# Editing a minibinder against a Marchantiales DM2 domain-containing protein

The target was a DM2 domain-containing protein from Marchantiales, possibly just one domain of it, and the binder was a 72-residue helical minibinder.

Target sequence: MVLPAVKAAAAAAAKAAKKAAPKVPKAPGAVGSHGLTKAFTVSPALKKFVGTAEISRTETMKKLWAYIKDKNLQDPMAKREIVCDETLKQLFPEKERINFLEIPRLLSAHFPKKGQS

Starting binder: SQEIMDEIEDEFVDNAVLAKKMGISRSEGVREIVSYLKRNYKSSYVELFLKQFEEDPSEEMLEFKREYLLPQ

The two are predicted to dock like this:
């Protein structure tokens, strides 16, 4: 059960990502690579939120968290819960409050479905 | 089922990152994430993912595990 070649190449790419962006890990057939830095064309709502038509899940999570902290959307009495403002309701329709555990699944609706490796 | 395993991995990784950014302890965060995944996916798939992750993680996932997933 070897993680795909992503294990070694991804580690090297992660270390060197700031040097020349050698982001071409080859990783057939194992747990480990889900395209942490791979950009996807996102939904119009997410595009409006992040300001770009293509963005990775990881970068989206970082921007979303920065927004939540900047707007103080965490419930101070229940830090695992986020109170959605009008902006977040555009990303998460019909959600007044979300638990942080829901965020990756809710965000997946804004990314294209594709074969995962 | 590999598609399901990839989805489990994505949610596991993303939630571990969020739990740490939110200041939740690693052990508490991991327990909550696993419980959540078992409610959203068949438990046997979640357990298989965890076994594979434990037994043969990539170097990237080993570093990730040390940073986000090991209990304190």
């Amino acid at each position: 059960m070897v993680l795909p070649a992503v294990k070694a190449a991804a580690a090297a790419a992660a270390k060197a990502a700031k040097k020349a962006a050698p982001k071409v890990p080859k990783a057939p057939g194992a747990v480990g690579s889900h395209g942490l830095t791979k950009a996807f064309t996102v939904s119009p709502a997410l595009k409006k939120f992040v300001g770009t038509a293509e963005i990775s899940r990881t970068e989206t999570m970082k921007k979303l968290w920065a927004y939540i902290k900047d707007k103080n959307l965490q419930d101070p009495m229940a830090k695992r819960e986020i109170v959605c403002d009008e902006t977040l309701k555009q990303l998460f329709p019909e959600k007044e409050r979300i638990n942080f555990l829901e965020i990756p699944r809710l965000l997946s609706a804004h990314f294209p479905k594709k074969g995962q490796s | 089922s590999q598609e399901i395993m990839d989805e489990i991995e994505d949610e596991f990784v993303d939630n571990a990152v969020l739990a740490k950014k939110m200041g939740i302890s690693r052990s508490e965060g991991v327990r909550e994430i696993v419980s959540y995944l078992k409610r959203n996916y068949k438990s046997s798939y979640v357990e298989l993912f965890l076994k594979q992750f434990e037994e043969d993680p990539s170097e990237e996932m080993l570093e990730f595990k040390r940073e986000y997933l090991l209990p304190q």

The site centered on the target's helical residues R57, M61, W65 and F100 to R105, flanked by loops bearing H34, L36 and R80. The binder met it mainly through helices 1 and 2.

All structures and binding effects here were computed, not observed. Each step edited the best design so far, called the parent.

## Step 1: L to R at position 18, Y to F at position 36

This pair was a large predicted downgrade to binding, and the variant could not be placed reliably. In helix 1, L18 had rested against the target's M61, F100 and I103; in helix 2, Y36 had hydrogen-bonded to target R105. Burying a charge was plausibly costlier than losing a hydroxyl, but the edits were not separated.

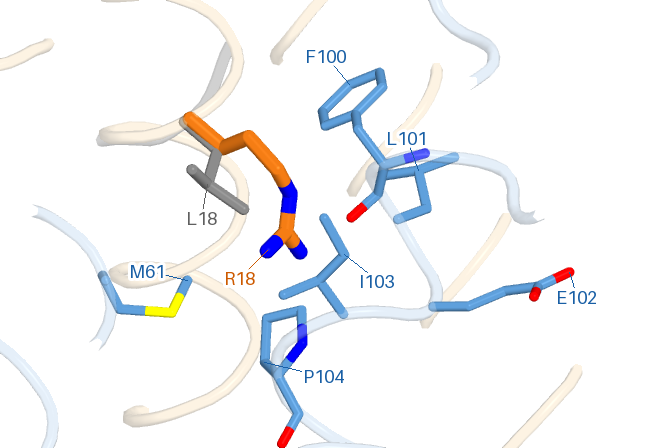
L to R at position 18, overlaid on the parent's pose near target M61, F100 and I103, with the old side chain gray, the new orange and target residues blue. In every panel, a dashed line is a polar contact in that particular model; a bond that most other predictions lack is treated as absent in the text.

## Step 2: E to Y at position 11, D to W at position 14

Relative to the parent, these helix 1 edits were predicted to disfavor complex formation. Y11 kept the contact with target P104. W14 lay against target R57, M61, P104 and L107 but could not reproduce the salt bridge from D14 to R57. The binder shifted, and its N15 lost a hydrogen bond to the target's L101 backbone. Added bulk apparently did not repay the polar losses.

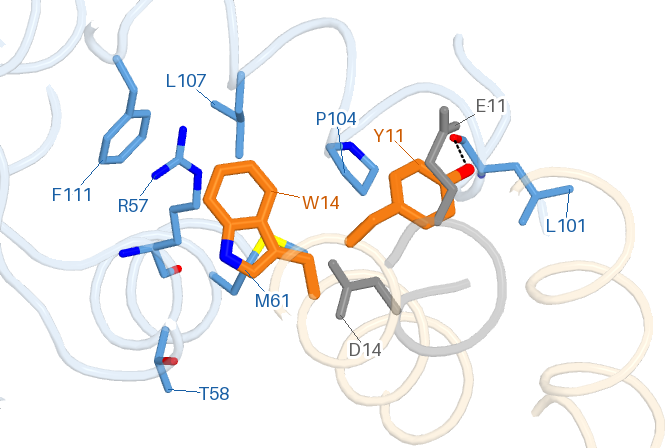
E to Y at position 11 and D to W at position 14, near target R57, M61 and P104.

## Step 3: V to L at position 13, N to M at position 15

Predicted affinity roughly matched the parent's, and the parent was retained. In helix 1, L13 reached target L36, which valine had only grazed. M15 still covered target L101 and P104 but gave up the backbone hydrogen bond, while binder Y36 lost its bond to target R105. New packing may have offset those losses.

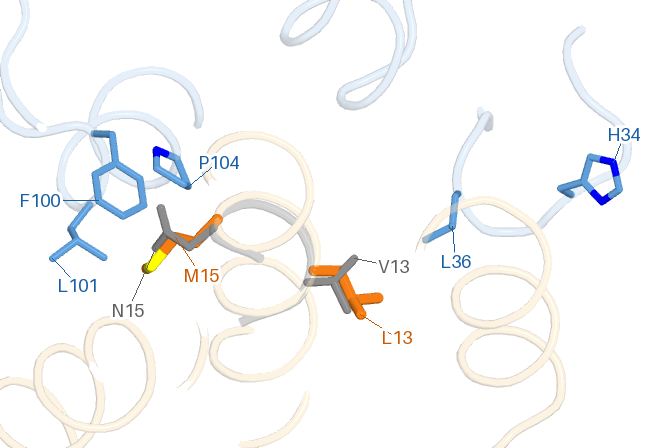
V to L at position 13 and N to M at position 15, near target L36, L101 and P104.

## Step 4: D to N at position 6, M to F at position 22

This variant was predicted to bind far more loosely than the parent, with no dependable pose. Both positions lay in helix 1. D6 had made no lasting contact, whereas M22 had fitted among target W65, R80 and F100. A rigid ring may not fit where flexible methionine did.

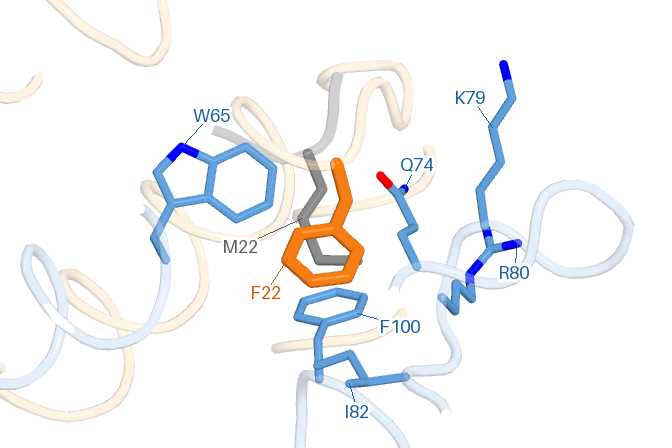
M to F at position 22, near target W65, R80 and F100.

## Step 5: D to N at position 6, D to W at position 10

With these edits, predicted engagement was worse than the parent's. N6 stayed clear of the target. In helix 1, W10 leaned on target R57 in place of the hydrogen bond from D10 to target H34, and binder N15 lost its backbone bond. Since N6 permitted a pose here, F22 became the likelier problem in step 4.

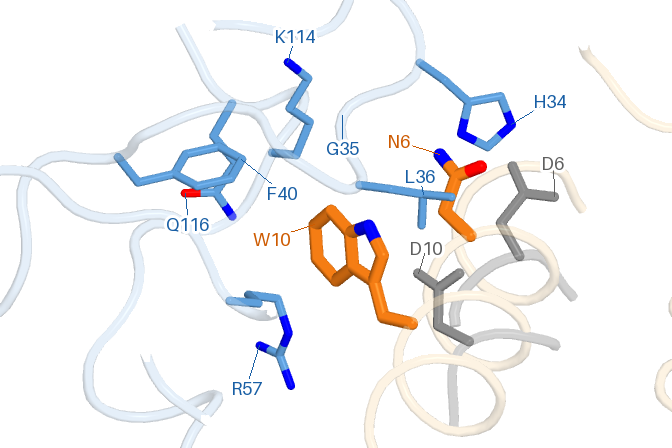
D to N at position 6 and D to W at position 10, near target H34 and R57.

## Step 6: L to E at position 18, E to H at position 32

These edits amounted to a large predicted downgrade, leaving no credible pose. E18 put a charge where leucine had met the target's hydrophobic patch, and H32 removed a helix 2 carboxylate paired with target R80. Both charges had now fared badly at position 18, suggesting a need for nonpolar character, though each came with a second edit.

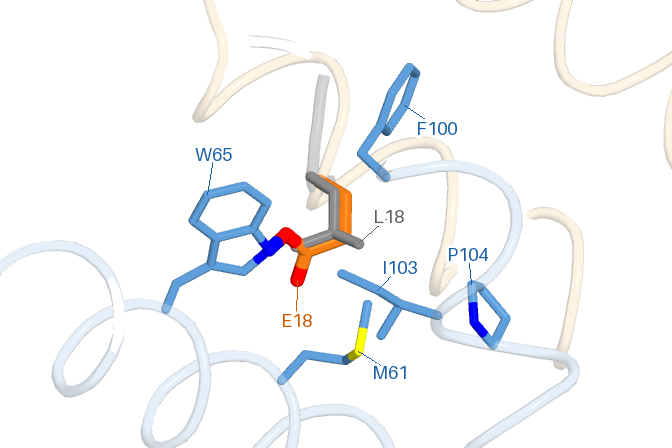
L to E at position 18, near target M61, F100 and I103.

## Step 7: D to T at position 10, M to D at position 22

The pair was predicted to disfavor the complex strongly, and its placement was uncertain. T10 replaced the hydrogen-bond partner of target H34. D22 was probably too short and polar to cover target W65 and F100, despite the positive R80 nearby.

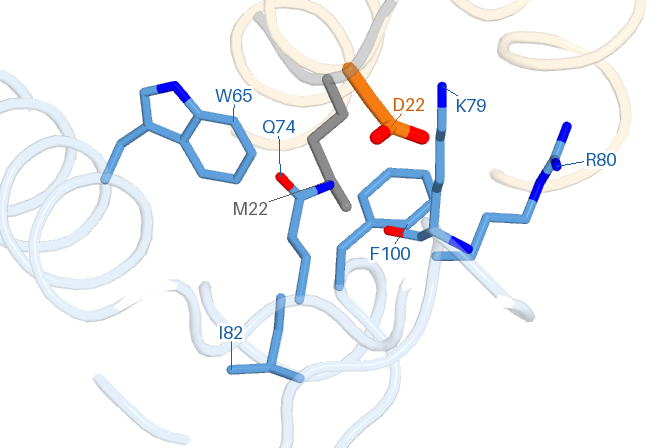
M to D at position 22, overlaid on the parent's pose near target W65, R80 and F100.

## Step 8: N to Y at position 15, A to V at position 19

Predicted affinity fell below the parent's. Y15 preserved the packing and the hydrogen bond to the target's L101 backbone, and V19, also in helix 1, only brushed target F100, as alanine had. The binder moved and its Y36 lost target R105, but that had also happened in step 3, so the contacts left the decline unexplained.

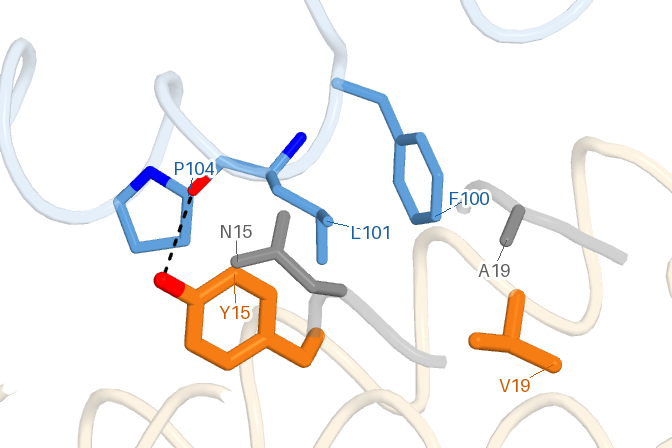
N to Y at position 15 and A to V at position 19, near target F100, L101 and P104.

## Step 9: N to L at position 15, E to Y at position 60

Binding was predicted to be on par with the parent's, and neither edit was kept. L15 traded the backbone hydrogen bond for contact with target F100, while Y60 in helix 4 lay on target L36 as glutamate had. As in step 3, an aliphatic side chain seemed tolerable at position 15.

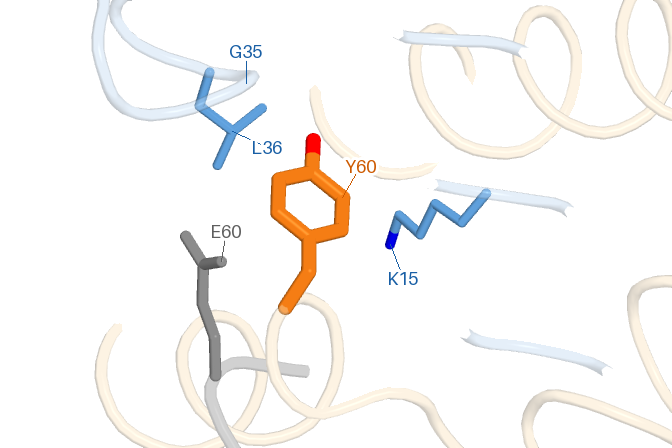
E to Y at position 60, near target G35 and L36, with the parent overlaid on the new pose.

## Step 10: K to E at position 21, S to W at position 58

With these edits, the target was predicted to be engaged far better, and the variant became the parent. In helix 1, E21 kept the contact with target W65, added a backbone hydrogen bond to it and reached target K62, where an acid should suit better than another lysine. Loop residue S58 had skimmed target V31 and G32; W58 offered a broad nonpolar face to target P22 and V24. In the shifted pose, binder V17 also met target T58 and K62. Either edit could have driven the gain.

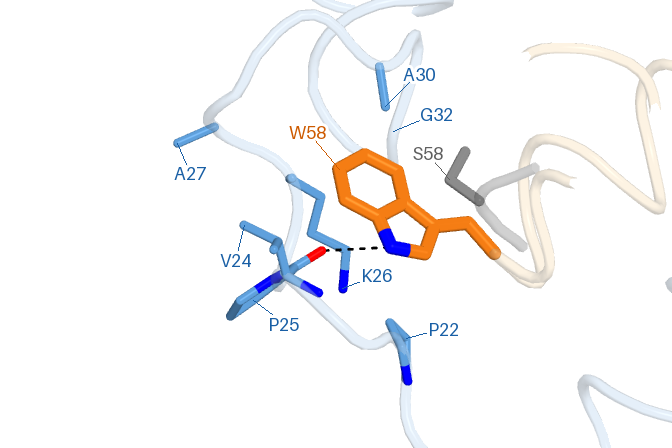
S to W at position 58, near target P22, V24 and K26, with the parent overlaid on the new pose.

## Step 11: P to D at position 57, E to P at position 59

This pair was a predicted upgrade and was carried forward. Neither position touched the target consistently before or after, and binder E21 lost contact with target K62, so contacts did not explain the gain. Moving a proline from the loop to the start of helix 4 may have favored a useful backbone shape.

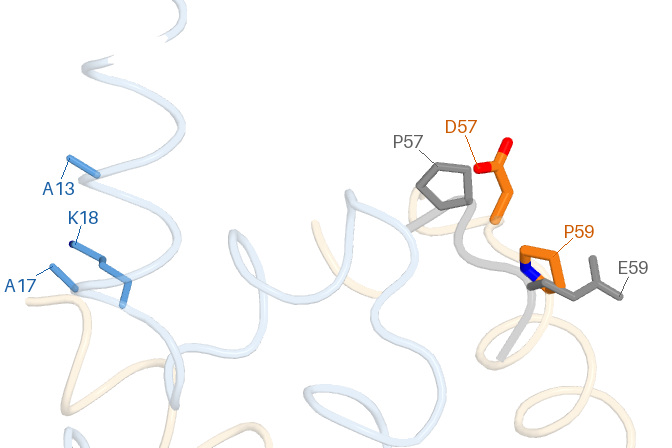
P to D at position 57 and E to P at position 59, with target A13, A17 and K18.

## Step 12: D to Y at position 6, I to L at position 24

Relative to the parent, these edits were predicted to favor the complex, and both were kept. D6 had by now touched target K114; Y6 instead met target V31. Loop residue L24 retained target F100 but left R80, which binder M22 picked up. Binder L18 moved from target F100 to W65 and P104. The gain may have reflected this repacking as much as either new side chain.

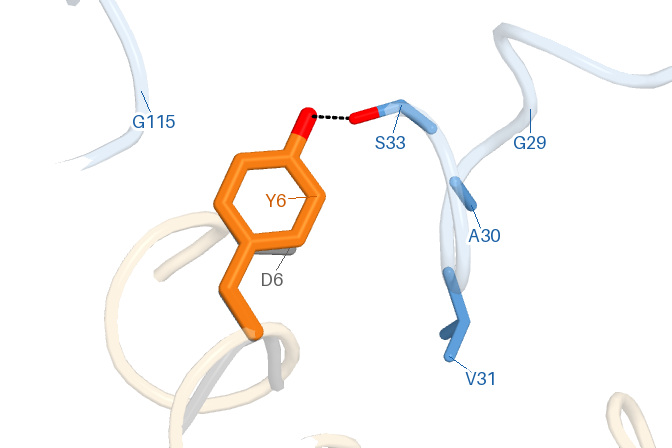
D to Y at position 6, near target V31 and S33, with the parent overlaid on the new pose.

## Step 13: E to K at position 7, V to L at position 13

Predicted affinity rose, making this variant the parent. K7 in helix 1, like the glutamate before it, made no steady contact. L13 packed against target H34 rather than L36, binder E9 and D10 also closed around H34, and D14 hydrogen-bonded to it. This enclosure plausibly outweighed the loss of binder V17's contacts with target T58 and K62. L13 had brought no net gain in step 3, so its value may depend on context.

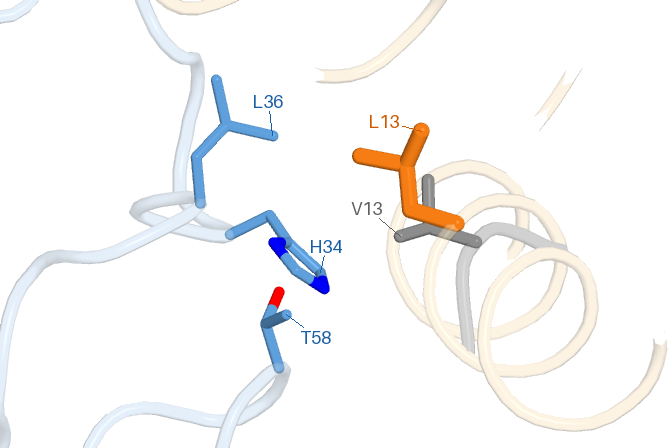
V to L at position 13, near target H34 and L36.

## Step 14: V to S at position 17, E to A at position 60

The variant was predicted to be much looser than the parent and had no trustworthy pose. In helix 1, V17 had covered target M61, while E60 had lain on target L36 and hydrogen-bonded to the backbone and side chain of T37. Serine offered less nonpolar surface, and alanine could not supply those bonds; either loss might have mattered.

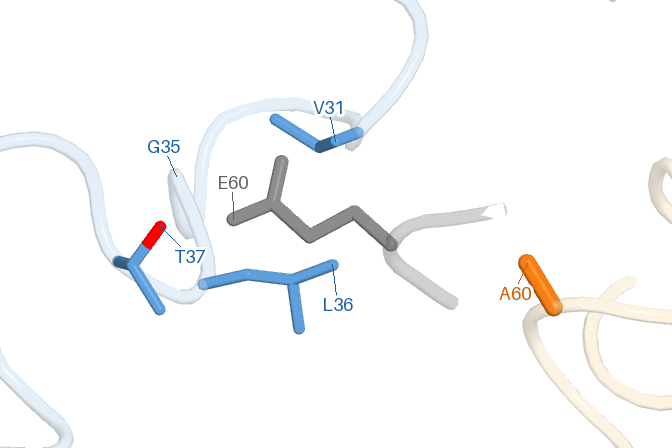
E to A at position 60, overlaid on the parent's pose near target L36 and T37.

## Step 15: E to F at position 54, F to W at position 64

With these edits, predicted engagement was far worse. F54 in helix 3 lost glutamate's contact with target A12, while W64 in helix 4 stayed on target L36. The binder shifted, and its E60 lost the bond to the target's T37 backbone. The larger ring may have crowded that anchor.

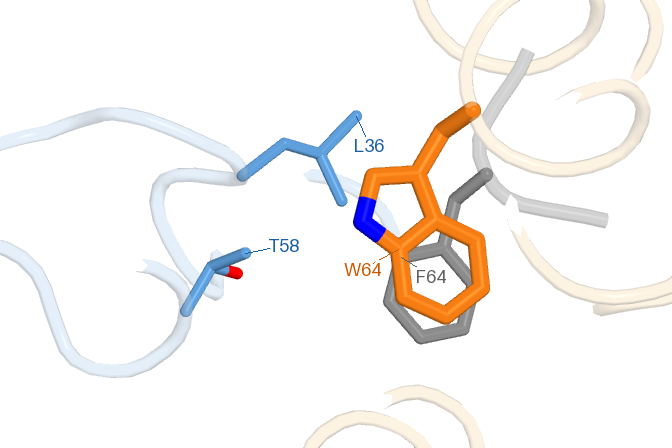
F to W at position 64, near target L36 and T58.

## Step 16: E to Y at position 11, L to K at position 13

This pair was a large predicted downgrade, with no convincing pose. E11 had rested on target P104 and L13 on target H34. Y11 had allowed a pose in step 2, albeit on another parent, so suspicion fell more on K13, which brought a positive charge to a nonpolar contact.

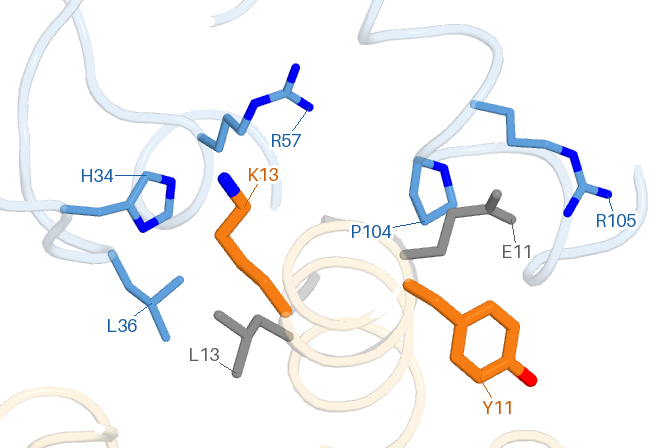
E to Y at position 11 and L to K at position 13, near target H34 and P104.

## Step 17: Y to D at position 6, E to D at position 11

These edits were predicted to disfavor the complex strongly. In this parent, Y6 lay against target K114 and E11 against target P104. The shorter aspartates made only glancing contact, D6 with K114 and D11 with P104 and R105. Reach seemed to matter more than a negative charge near those basic residues.

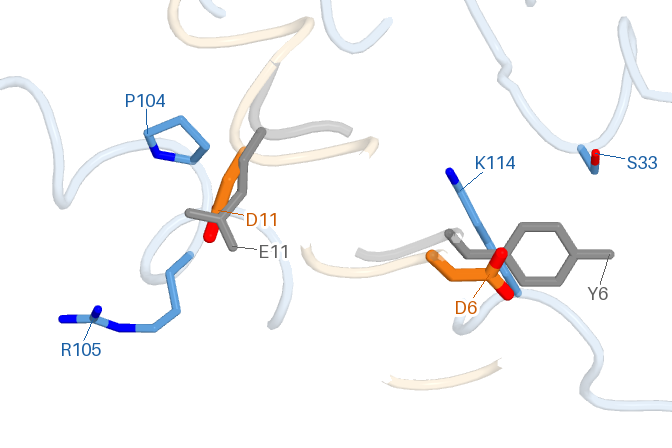
Y to D at position 6 and E to D at position 11, near target K114, P104 and R105.

## The final design

The best design came from step 13 and carried the edits of steps 10 through 13. Its predicted binding was far better than the starting binder's, with a confidently modelled interface.

Final binder: SQEIMYKIEDEFLDNAVLAKEMGLSRSEGVREIVSYLKRNYKSSYVELFLKQFEEDDWPEMLEFKREYLLPQ

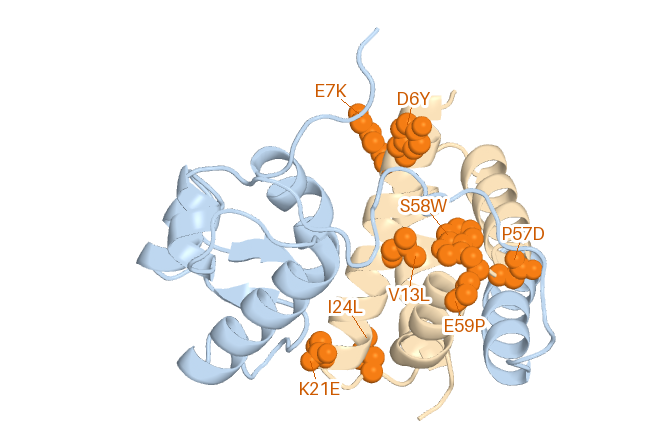
The final complex, with the target pale blue, the binder pale orange and side chains changed from the start as orange spheres.

## What this target wants

The predictions favored a nonpolar core on helix 1: binder V17, L18 and M22 over the target surface formed by M61, W65, F100 and I103, with binder L13 against target H34. Position 15 appeared to accept asparagine, methionine or leucine.

Around that core, they favored acids facing the target's basic residues: binder D10 and D14 at R57, E21 near K62, E28 and E32 at R80, and D56 and D57 at K26 and K23. Binder E60 anchored target T37, E11 reached target P104, and the aromatics Y6, W58 and F64 covered target K114, V31 and L36, respectively.

They disfavored charges at binder positions 13, 18 and 22, shorter side chains at 6, 11, 17 and 60, and larger rings at 10, 11, 14, 15, 22, 54 and 64. Because every step changed two residues, these preferences remained inferences from pairs.